User: The target is the bacterial EcoEI R protein C-terminal domain-containing protein.

Target sequence: MPVRSNPARARARLEELLKGIAALRGSGPNPFDYDLWENRAREVLEAMYGPDSPEFARYAEAVLKRGRLPGVRGLEENMTLNIHGPWGILARLDRAETVLRQLLAELPSA

Starting nanobody sequence: QVQLQESGGGSVQAGGSLKLSCAASGRTEGIIFMGWFRQAPGQDREFVATIDWEGDADYADSVKGRFTISRDNAKNTGYLQMNSLKPEDTAVYYCAALRLRRTRYYGSRKYWGQGTQVTVSS

Predicted starting complex, target first:
């Protein structure tokens, strides 16, 4: 796990992702900038922890939930990603921030 | 494999109107969002507008009330009606689409058009 061998770099990457959330909130909700941030976040967390890690799973459950969401209707291919509501972009950013701050607090000391 | 082609750009005096079009071709099923971005010289790309599968739209604050995004699902085409244009709206305008990827977790793939120039003179 790269986190244990380079905790200062891991801290910097998590802080960068948190800055991105603040920027998205400041610019208002849009799915394209959210998608750009989330793809970067997914890449960073996969590299830090591995795709099968409990840390990545926490992020995925908070942010990447697939299939029918509360308040969403239709088949998987017809699903609409809501901008607002409990599984909209803003709620996903709130949960993502919570997970990222937990991971930041859990980083090993140098 | 989604191709996006913008059209409708051009030059207009301040206060004028333009309508941009974005025709999607290829694997267009599963496009959940269409949107517009713009980039002025020396600036970062800026979000303008988005519209989802159900027709719900959202806008950057700088264009609210002046721009209207729409889509025609039968033609696989998105539109941006731009009214009350200002010199600050001068930019290359890019169409974008997010297509849902079928993976274990939610995912999407972003596609871009080549851009169309909009120039608004004083």
């Amino acid at each position: 796990m790269p986190v244990r061998s380079n905790p200062a770099r891991a801290r910097a990457r998590l802080e960068e992702l948190l800055k991105g959330i603040a920027a998205l909130r400041g610019s208002g909700p849009n799915p394209f900038d959210y998608d750009l941030w989330e793809n970067r976040a997914r890449e960073v967390l996969e590299a830090m922890y591995g795709p099968d890690s409990p840390e990545f799973a926490r992020y995925a459950e908070a942010v990447l939930k697939r299939g029918r969401l509360p308040g969403v209707r239709g088949l998987e291919e017809n699903m609409t990603l809501n901008i607002h509501g409990p599984w909209g972009i803003l709620a996903r950013l709130d949960r993502a921030e919570t997970v990222l701050r937990q991971l930041l607090a859990e980083l090993p000391s140098a | 494999q989604v191709q996006l082609q913008e059209s409708g750009g051009g030059s207009v005096q301040a206060g004028g109107s333009l309508k941009l079009s974005c025709a999607a071709s290829g694997r267009t099923e599963g496009i959940i969002f269409m949107g517009w971005f713009r980039q002025a010289p020396g600036q970062d790309r800026e979000f303008v507008a988005t519209i989802d599968w159900e027709g719900d739209a959202d806008y950057a604050d700088s264009v609210k009330g002046r721009f209207t995004i729409s889509r025609d699902n039968a033609k696989n085409t998105g539109y941006l009606q731009m009214n009350s244009l200002k010199p600050e709206d001068t930019a290359v305008y890019y169409c974008a689409a997010l297509r849902l990827r079928r993976t274990r977790y939610y995912g999407s793939r972003k596609y871009w058009g080549q851009g169309t120039q909009v120039t608004v003179s004083s």

Reply: Every structure and outcome discussed here is a computed prediction, not a measurement.

User: Round 1 makes D58K+A97I+Y105Q in the binder. What happens?

Reply: Binder D58 grazes target P29 and I83, A97 grazes target F32, and Y105, in CDR3, rests against target A60 and L64. The variant underperforms in silico, so the starting design remains the reference, the best design so far. No reliable pose emerges. Losing the tyrosine ring may cost hydrophobic packing, but any of the three substitutions could be responsible.

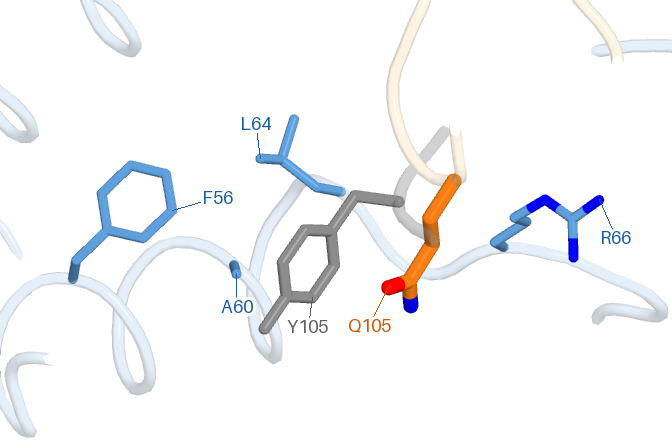
Y105Q overlaid on the earlier pose, with the old side chain gray, the new one orange, and target F56, A60, L64 and R66 blue. These views use one predicted model apiece and draw its polar contacts as dashes; the discussion ignores those that don't recur across predictions.

User: What about F33M+W53Y+K110Y in round 2?

Reply: Binder F33, in CDR1, lies against target P31, F32 and L81. W53, in CDR2, has no consistent partner, while K110, in CDR3, touches target F32 and hydrogen-bonds to its backbone. Predicted affinity decreases, and the reference stays. The variant cannot be placed with confidence, so loss of the F33 ring or the lysine's hydrogen bond is only a possible cause.

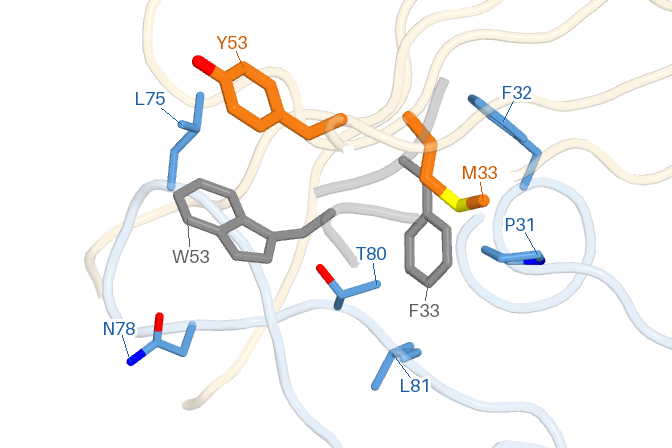
F33M+W53Y with target P31, F32, L75, N78, T80 and L81.

User: Round 3 is A96V alone. How does it fare?

Reply: Binder A96, at the base of CDR3, contacts target F32. Valine is expected to hurt and is not kept. There is no dependable pose to explain why, though its extra methyl groups might crowd this version of the interface.

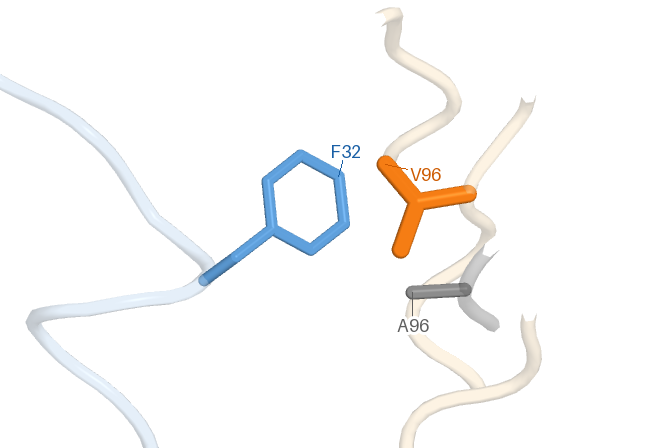
A96V with target F32.

User: And G35N+A96L+Y105S in round 4?

Reply: Binder G35, in CDR1, brushes target F32, A96 sits against the same residue, and Y105 covers target A60 and L64. The modelled interface deteriorates, leaving the reference unchanged. The pose is uncertain, but added bulk near target F32 and a serine too small to replace tyrosine are both plausible costs.

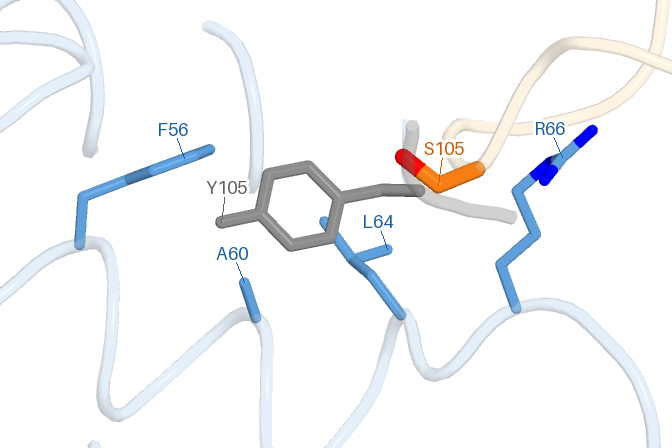
Y105S overlaid on the earlier pose, with target F56, A60, L64 and R66.

User: What does F33L do in round 5?

Reply: It replaces the binder ring that meets target P31, F32 and L81. This lowers predicted affinity, so F33 stays. No convincing pose is found. Since leucine is also nonpolar, hydrophobicity alone seems insufficient at this position.

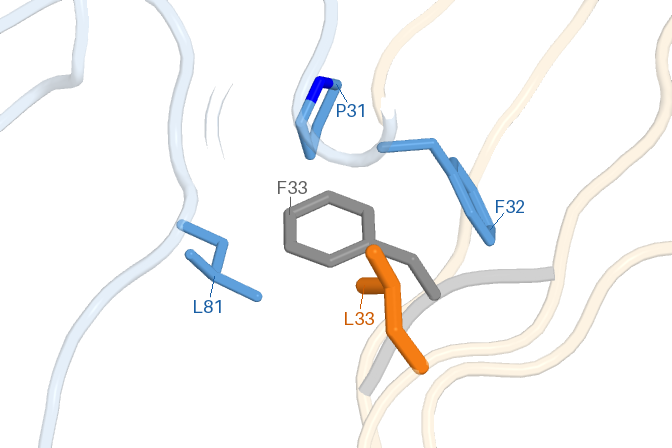
F33L with target P31, F32 and L81.

User: Round 6 combines M34W+R102M+T103E. What is the result?

Reply: Binder M34, in CDR1, only skims target F32. In CDR3, R102 forms a salt bridge with target E77, and the T103 backbone hydrogen-bonds to target R66. The combination underperforms in silico and is dropped. Its contacts are unresolved. Methionine cannot keep the salt bridge, and tryptophan may strain a position that usually faces the nanobody's core.

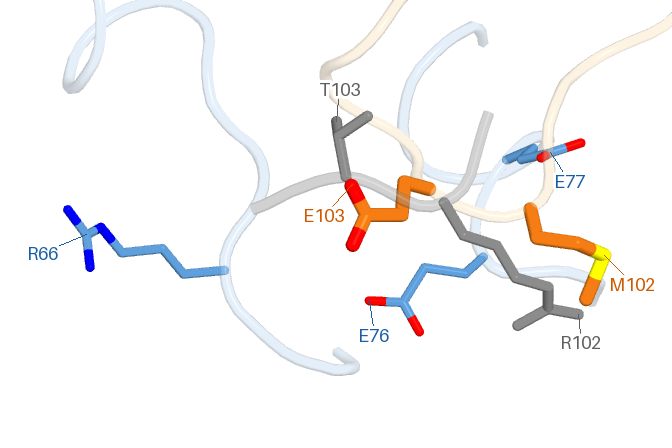
R102M+T103E with target R66, E76 and E77.

User: How about F33W+L98V+R101K in round 7?

Reply: Binder F33 and the CDR3 residue L98 share target P31 and F32, and also reach target L81 and D35, respectively. Binder R101 has no lasting contact. These substitutions are expected to hurt, so the reference holds. Without a trustworthy pose, I can only suggest that a larger ring and a shorter aliphatic side chain fit this patch poorly.

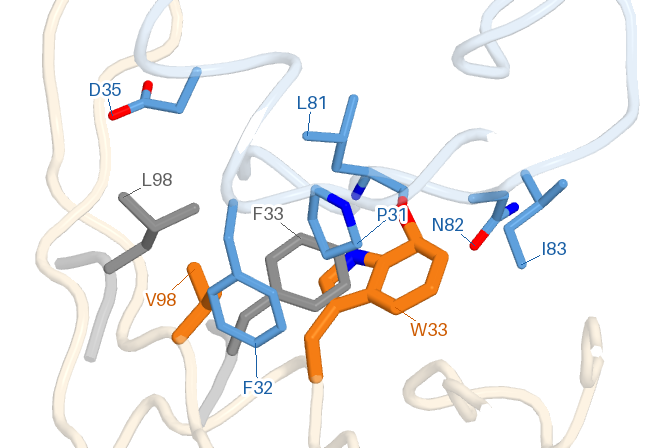
F33W+L98V with target P31, F32, D35, L81, N82 and I83.

User: Round 8 brings F33Q+W53M+K110R. What changes?

Reply: Beforehand, binder F33 touches target P31, F32 and L81, W53 has no regular partner, and K110 contacts target F32 and its backbone. Predicted affinity increases greatly, and this variant becomes the reference.

Binder Q33 still meets target P31 and F32 and adds a hydrogen bond to the backbone of target T80. M53 grazes that threonine, and R110 lies against target F32 and L36. Elsewhere, binder R104 gains a salt bridge with target D52, Y105 reaches target F56, and Y106 reaches target M79. Glutamine may suit the site by combining packing with a polar tip, but its effect is not isolated.

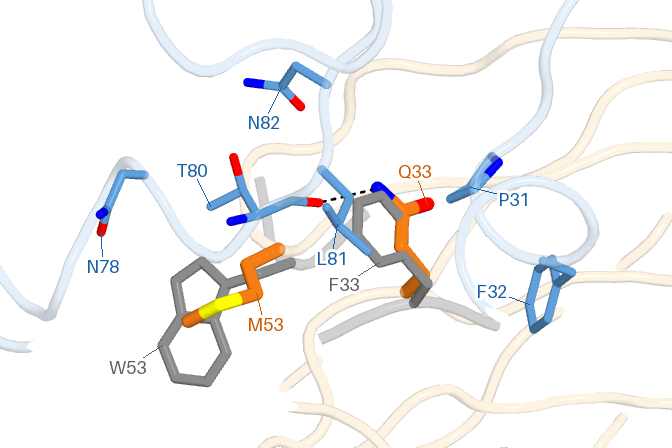
F33Q+W53M with target P31, F32, N78, T80, L81 and N82.

User: What follows from G35Y+L98T+L100Y in round 9?

Reply: Binder G35 lightly touches target F32, L98 packs against target P31, F32 and D35, and L100, also in CDR3, skims target E76 and M79. The modelled interface deteriorates sharply, and the round 8 reference stands. No reliable pose remains. Tyrosine at binder position 35 may fill the space target F32 needs, while threonine offers less nonpolar surface than leucine.

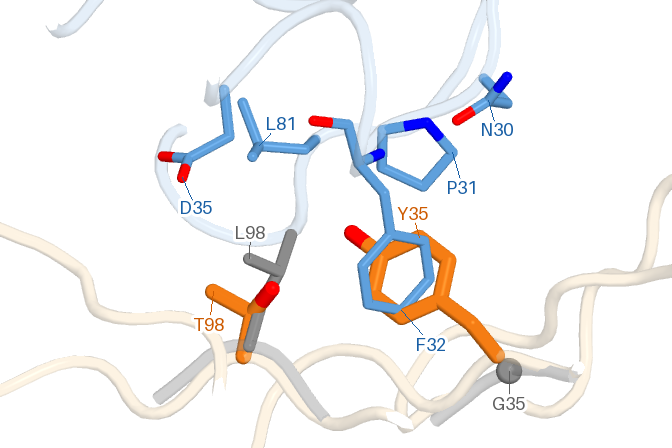
G35Y+L98T overlaid on the earlier pose, with target N30, P31, F32, D35 and L81.

User: And round 10, G35S+L100I+Y105R?

Reply: Binder G35 and L100 make those same light contacts, while Y105 spans target F56, A60 and L64. The variant underperforms by a wide margin in silico and is discarded. Its placement is uncertain. A charged arginine seems a poor match for that hydrophobic patch, although the other substitutions may contribute.

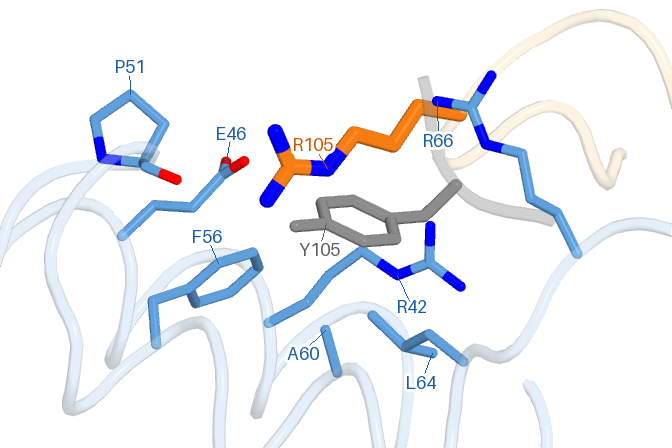
Y105R overlaid on the earlier pose, with target R42, E46, P51, F56, A60, L64 and R66.

User: Round 11 applies A96V to the current reference. How does that go?

Reply: Binder A96 still sits against target F32. Predicted affinity decreases, so alanine is retained. Valine keeps that contact, and binder T50 now touches target F32 as well. These contacts do not explain the decline.

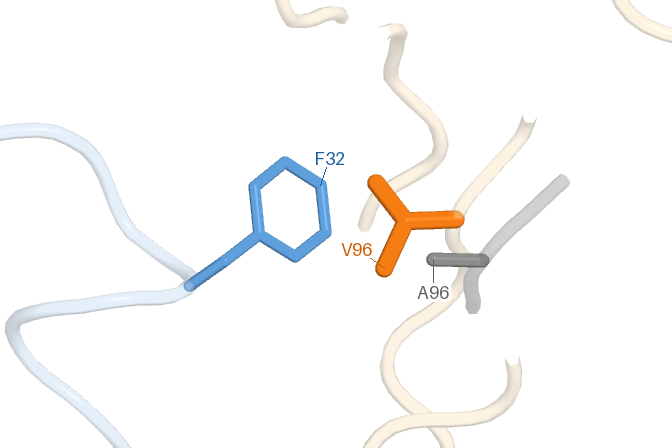
A96V beside target F32.

User: What about G30R+D52N+A96V in round 12?

Reply: Binder G30, in CDR1, has no stable contact, D52, in CDR2, brushes target T80 and N82, and A96 meets target F32. The modelled interface improves, and all three substitutions enter the reference.

Binder N52 rests on target T80 and hydrogen-bonds to target N82, while R30 has no steady partner. Binder V96 contacts target F32, now joined by F47 and T50. Because A96V alone underperforms, the gain probably comes from the other substitutions or from the combination. Asparagine is a plausible contributor, since its side chain can donate hydrogen bonds that aspartate cannot.

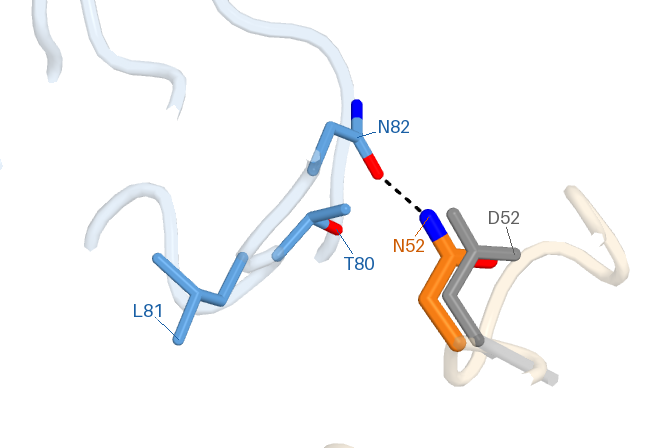
D52N with target T80, L81 and N82.

User: Round 13 is M34E. What is predicted?

Reply: Binder M34 makes only glancing contact with target F32. Glutamate is expected to hurt, and methionine stays. The glancing contact persists, but binder T103 loses its backbone hydrogen bond to target R66, and Y106 loses both its packing and its backbone hydrogen bond with target L64. A charge facing the nanobody's core may unsettle CDR3 from a distance.

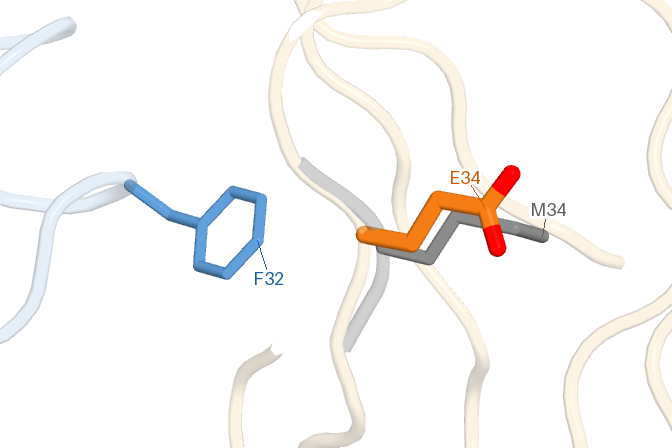
M34E with target F32.

User: How does S108V do in round 14?

Reply: Binder S108, in CDR3, hydrogen-bonds to target D35. The variant outperforms the reference in silico and replaces it.

Valine packs against target D35 instead. Binder R30 gains a salt bridge with target E76, I32 meets target T80, and Q33 regains its hydrogen bond to that threonine's backbone. In exchange, binder N52 stops packing against target T80, L98 leaves target D35, and E54 loses a salt bridge with target R73. Valine may settle the loops into a better overall fit, though no single contact clearly accounts for it.

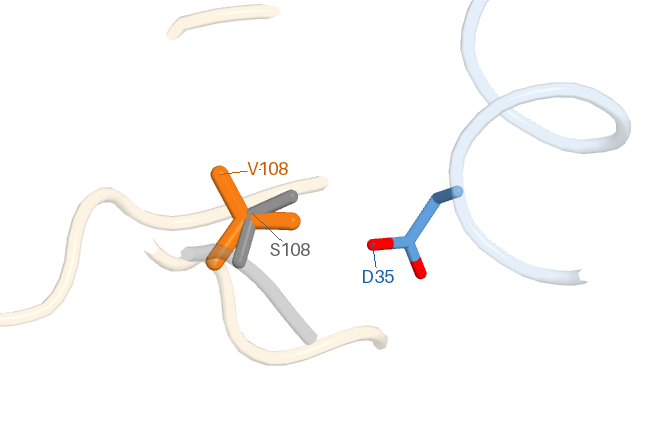
S108V with target D35.

User: What happens with D58G in round 15?

Reply: Binder D58, in CDR2, now leans on target I83. Predicted affinity decreases steeply, so the reference keeps aspartate. The binder adopts a different pose, with G58 just brushing target T80. Removing the side chain and freeing the backbone may take away a support for the earlier orientation.

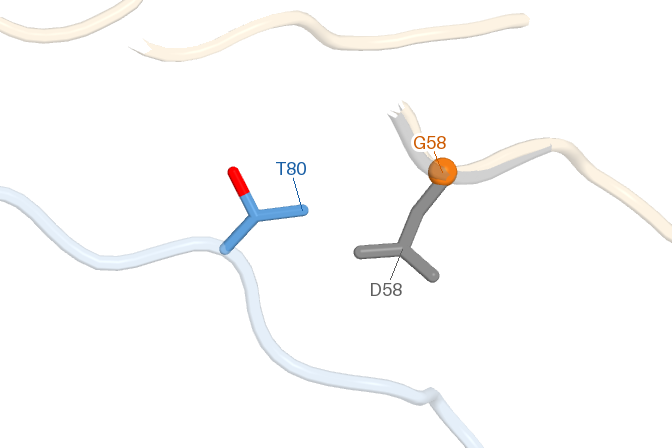
D58G with target T80, the earlier binder overlaid on the variant's pose.

User: And Q33Y+A97F+Y105I in round 16?

Reply: Binder Q33 contacts target P31 and F32 and bonds to the backbone of target T80. A97 grazes target F32, and Y105 covers target F56, A60 and L64. The modelled interface deteriorates severely, and nothing is carried forward. No credible pose is available. Losing the glutamine amide, adding bulky rings near target F32 and shrinking the side chain at binder position 105 could each matter.

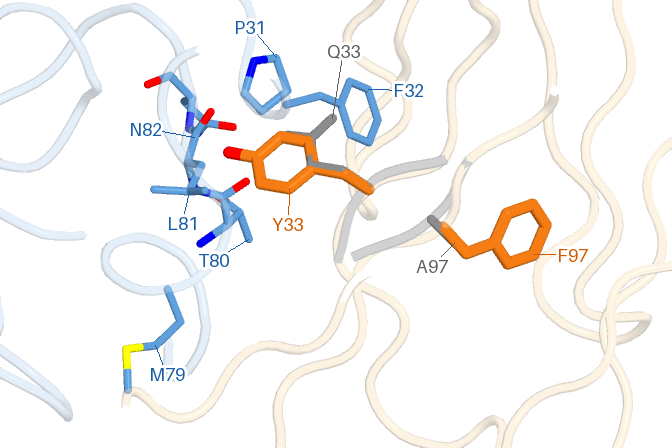
Q33Y+A97F overlaid on the earlier pose, with target P31, F32, M79, T80, L81 and N82.

User: Which design is best overall?

Reply: The round 14 design, carrying G30R+F33Q+D52N+W53M+A96V+S108V+K110R. It far outperforms the start in silico, and its interface is predicted with confidence.

Final sequence: QVQLQESGGGSVQAGGSLKLSCAASGRTERIIQMGWFRQAPGQDREFVATINMEGDADYADSVKGRFTISRDNAKNTGYLQMNSLKPEDTAVYYCVALRLRRTRYYGVRRYWGQGTQVTVSS

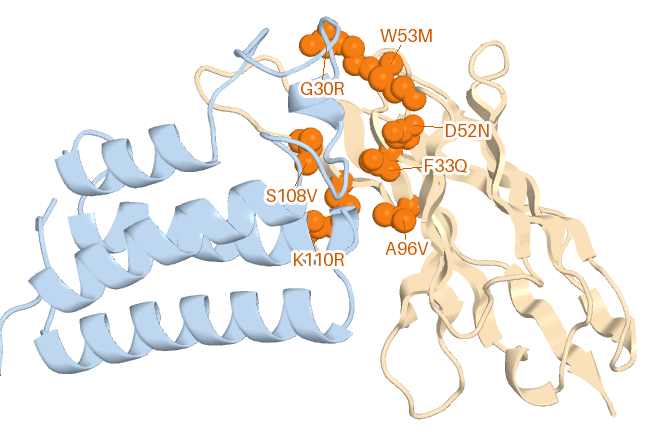
The final complex, with the target pale blue, the binder pale orange and side chains that differ from the start as orange spheres.

User: What does this target want from a binder?

Reply: The predictions favor a close-fitting, mostly nonpolar cradle for target P31 and F32, formed by binder Q33, T50, V96 and L98 with framework F37 and F47. V96 is accepted only alongside other substitutions. In CDR3, they favor keeping aromatic Y105 on target F56, A60 and L64, and Y106 on target L64, M79 and L81, with the loop's backbone hydrogen-bonded to target R42, L64 and R66.

Around this packing, the favored design uses amides at binder positions 33 and 52 to bond with target T80 and N82, arginines at 30 and 110 to pair with target E76 and D35, and valine at 108 against target D35. Of these, only the valine's predicted benefit is shown in isolation.

The predictions argue against leucine at binder position 33, glutamate at 34 and glycine at 58. Every variant that enlarges binder G35 or A97, or replaces L98 or Y105, also underperforms in silico, although those substitutions always come with others.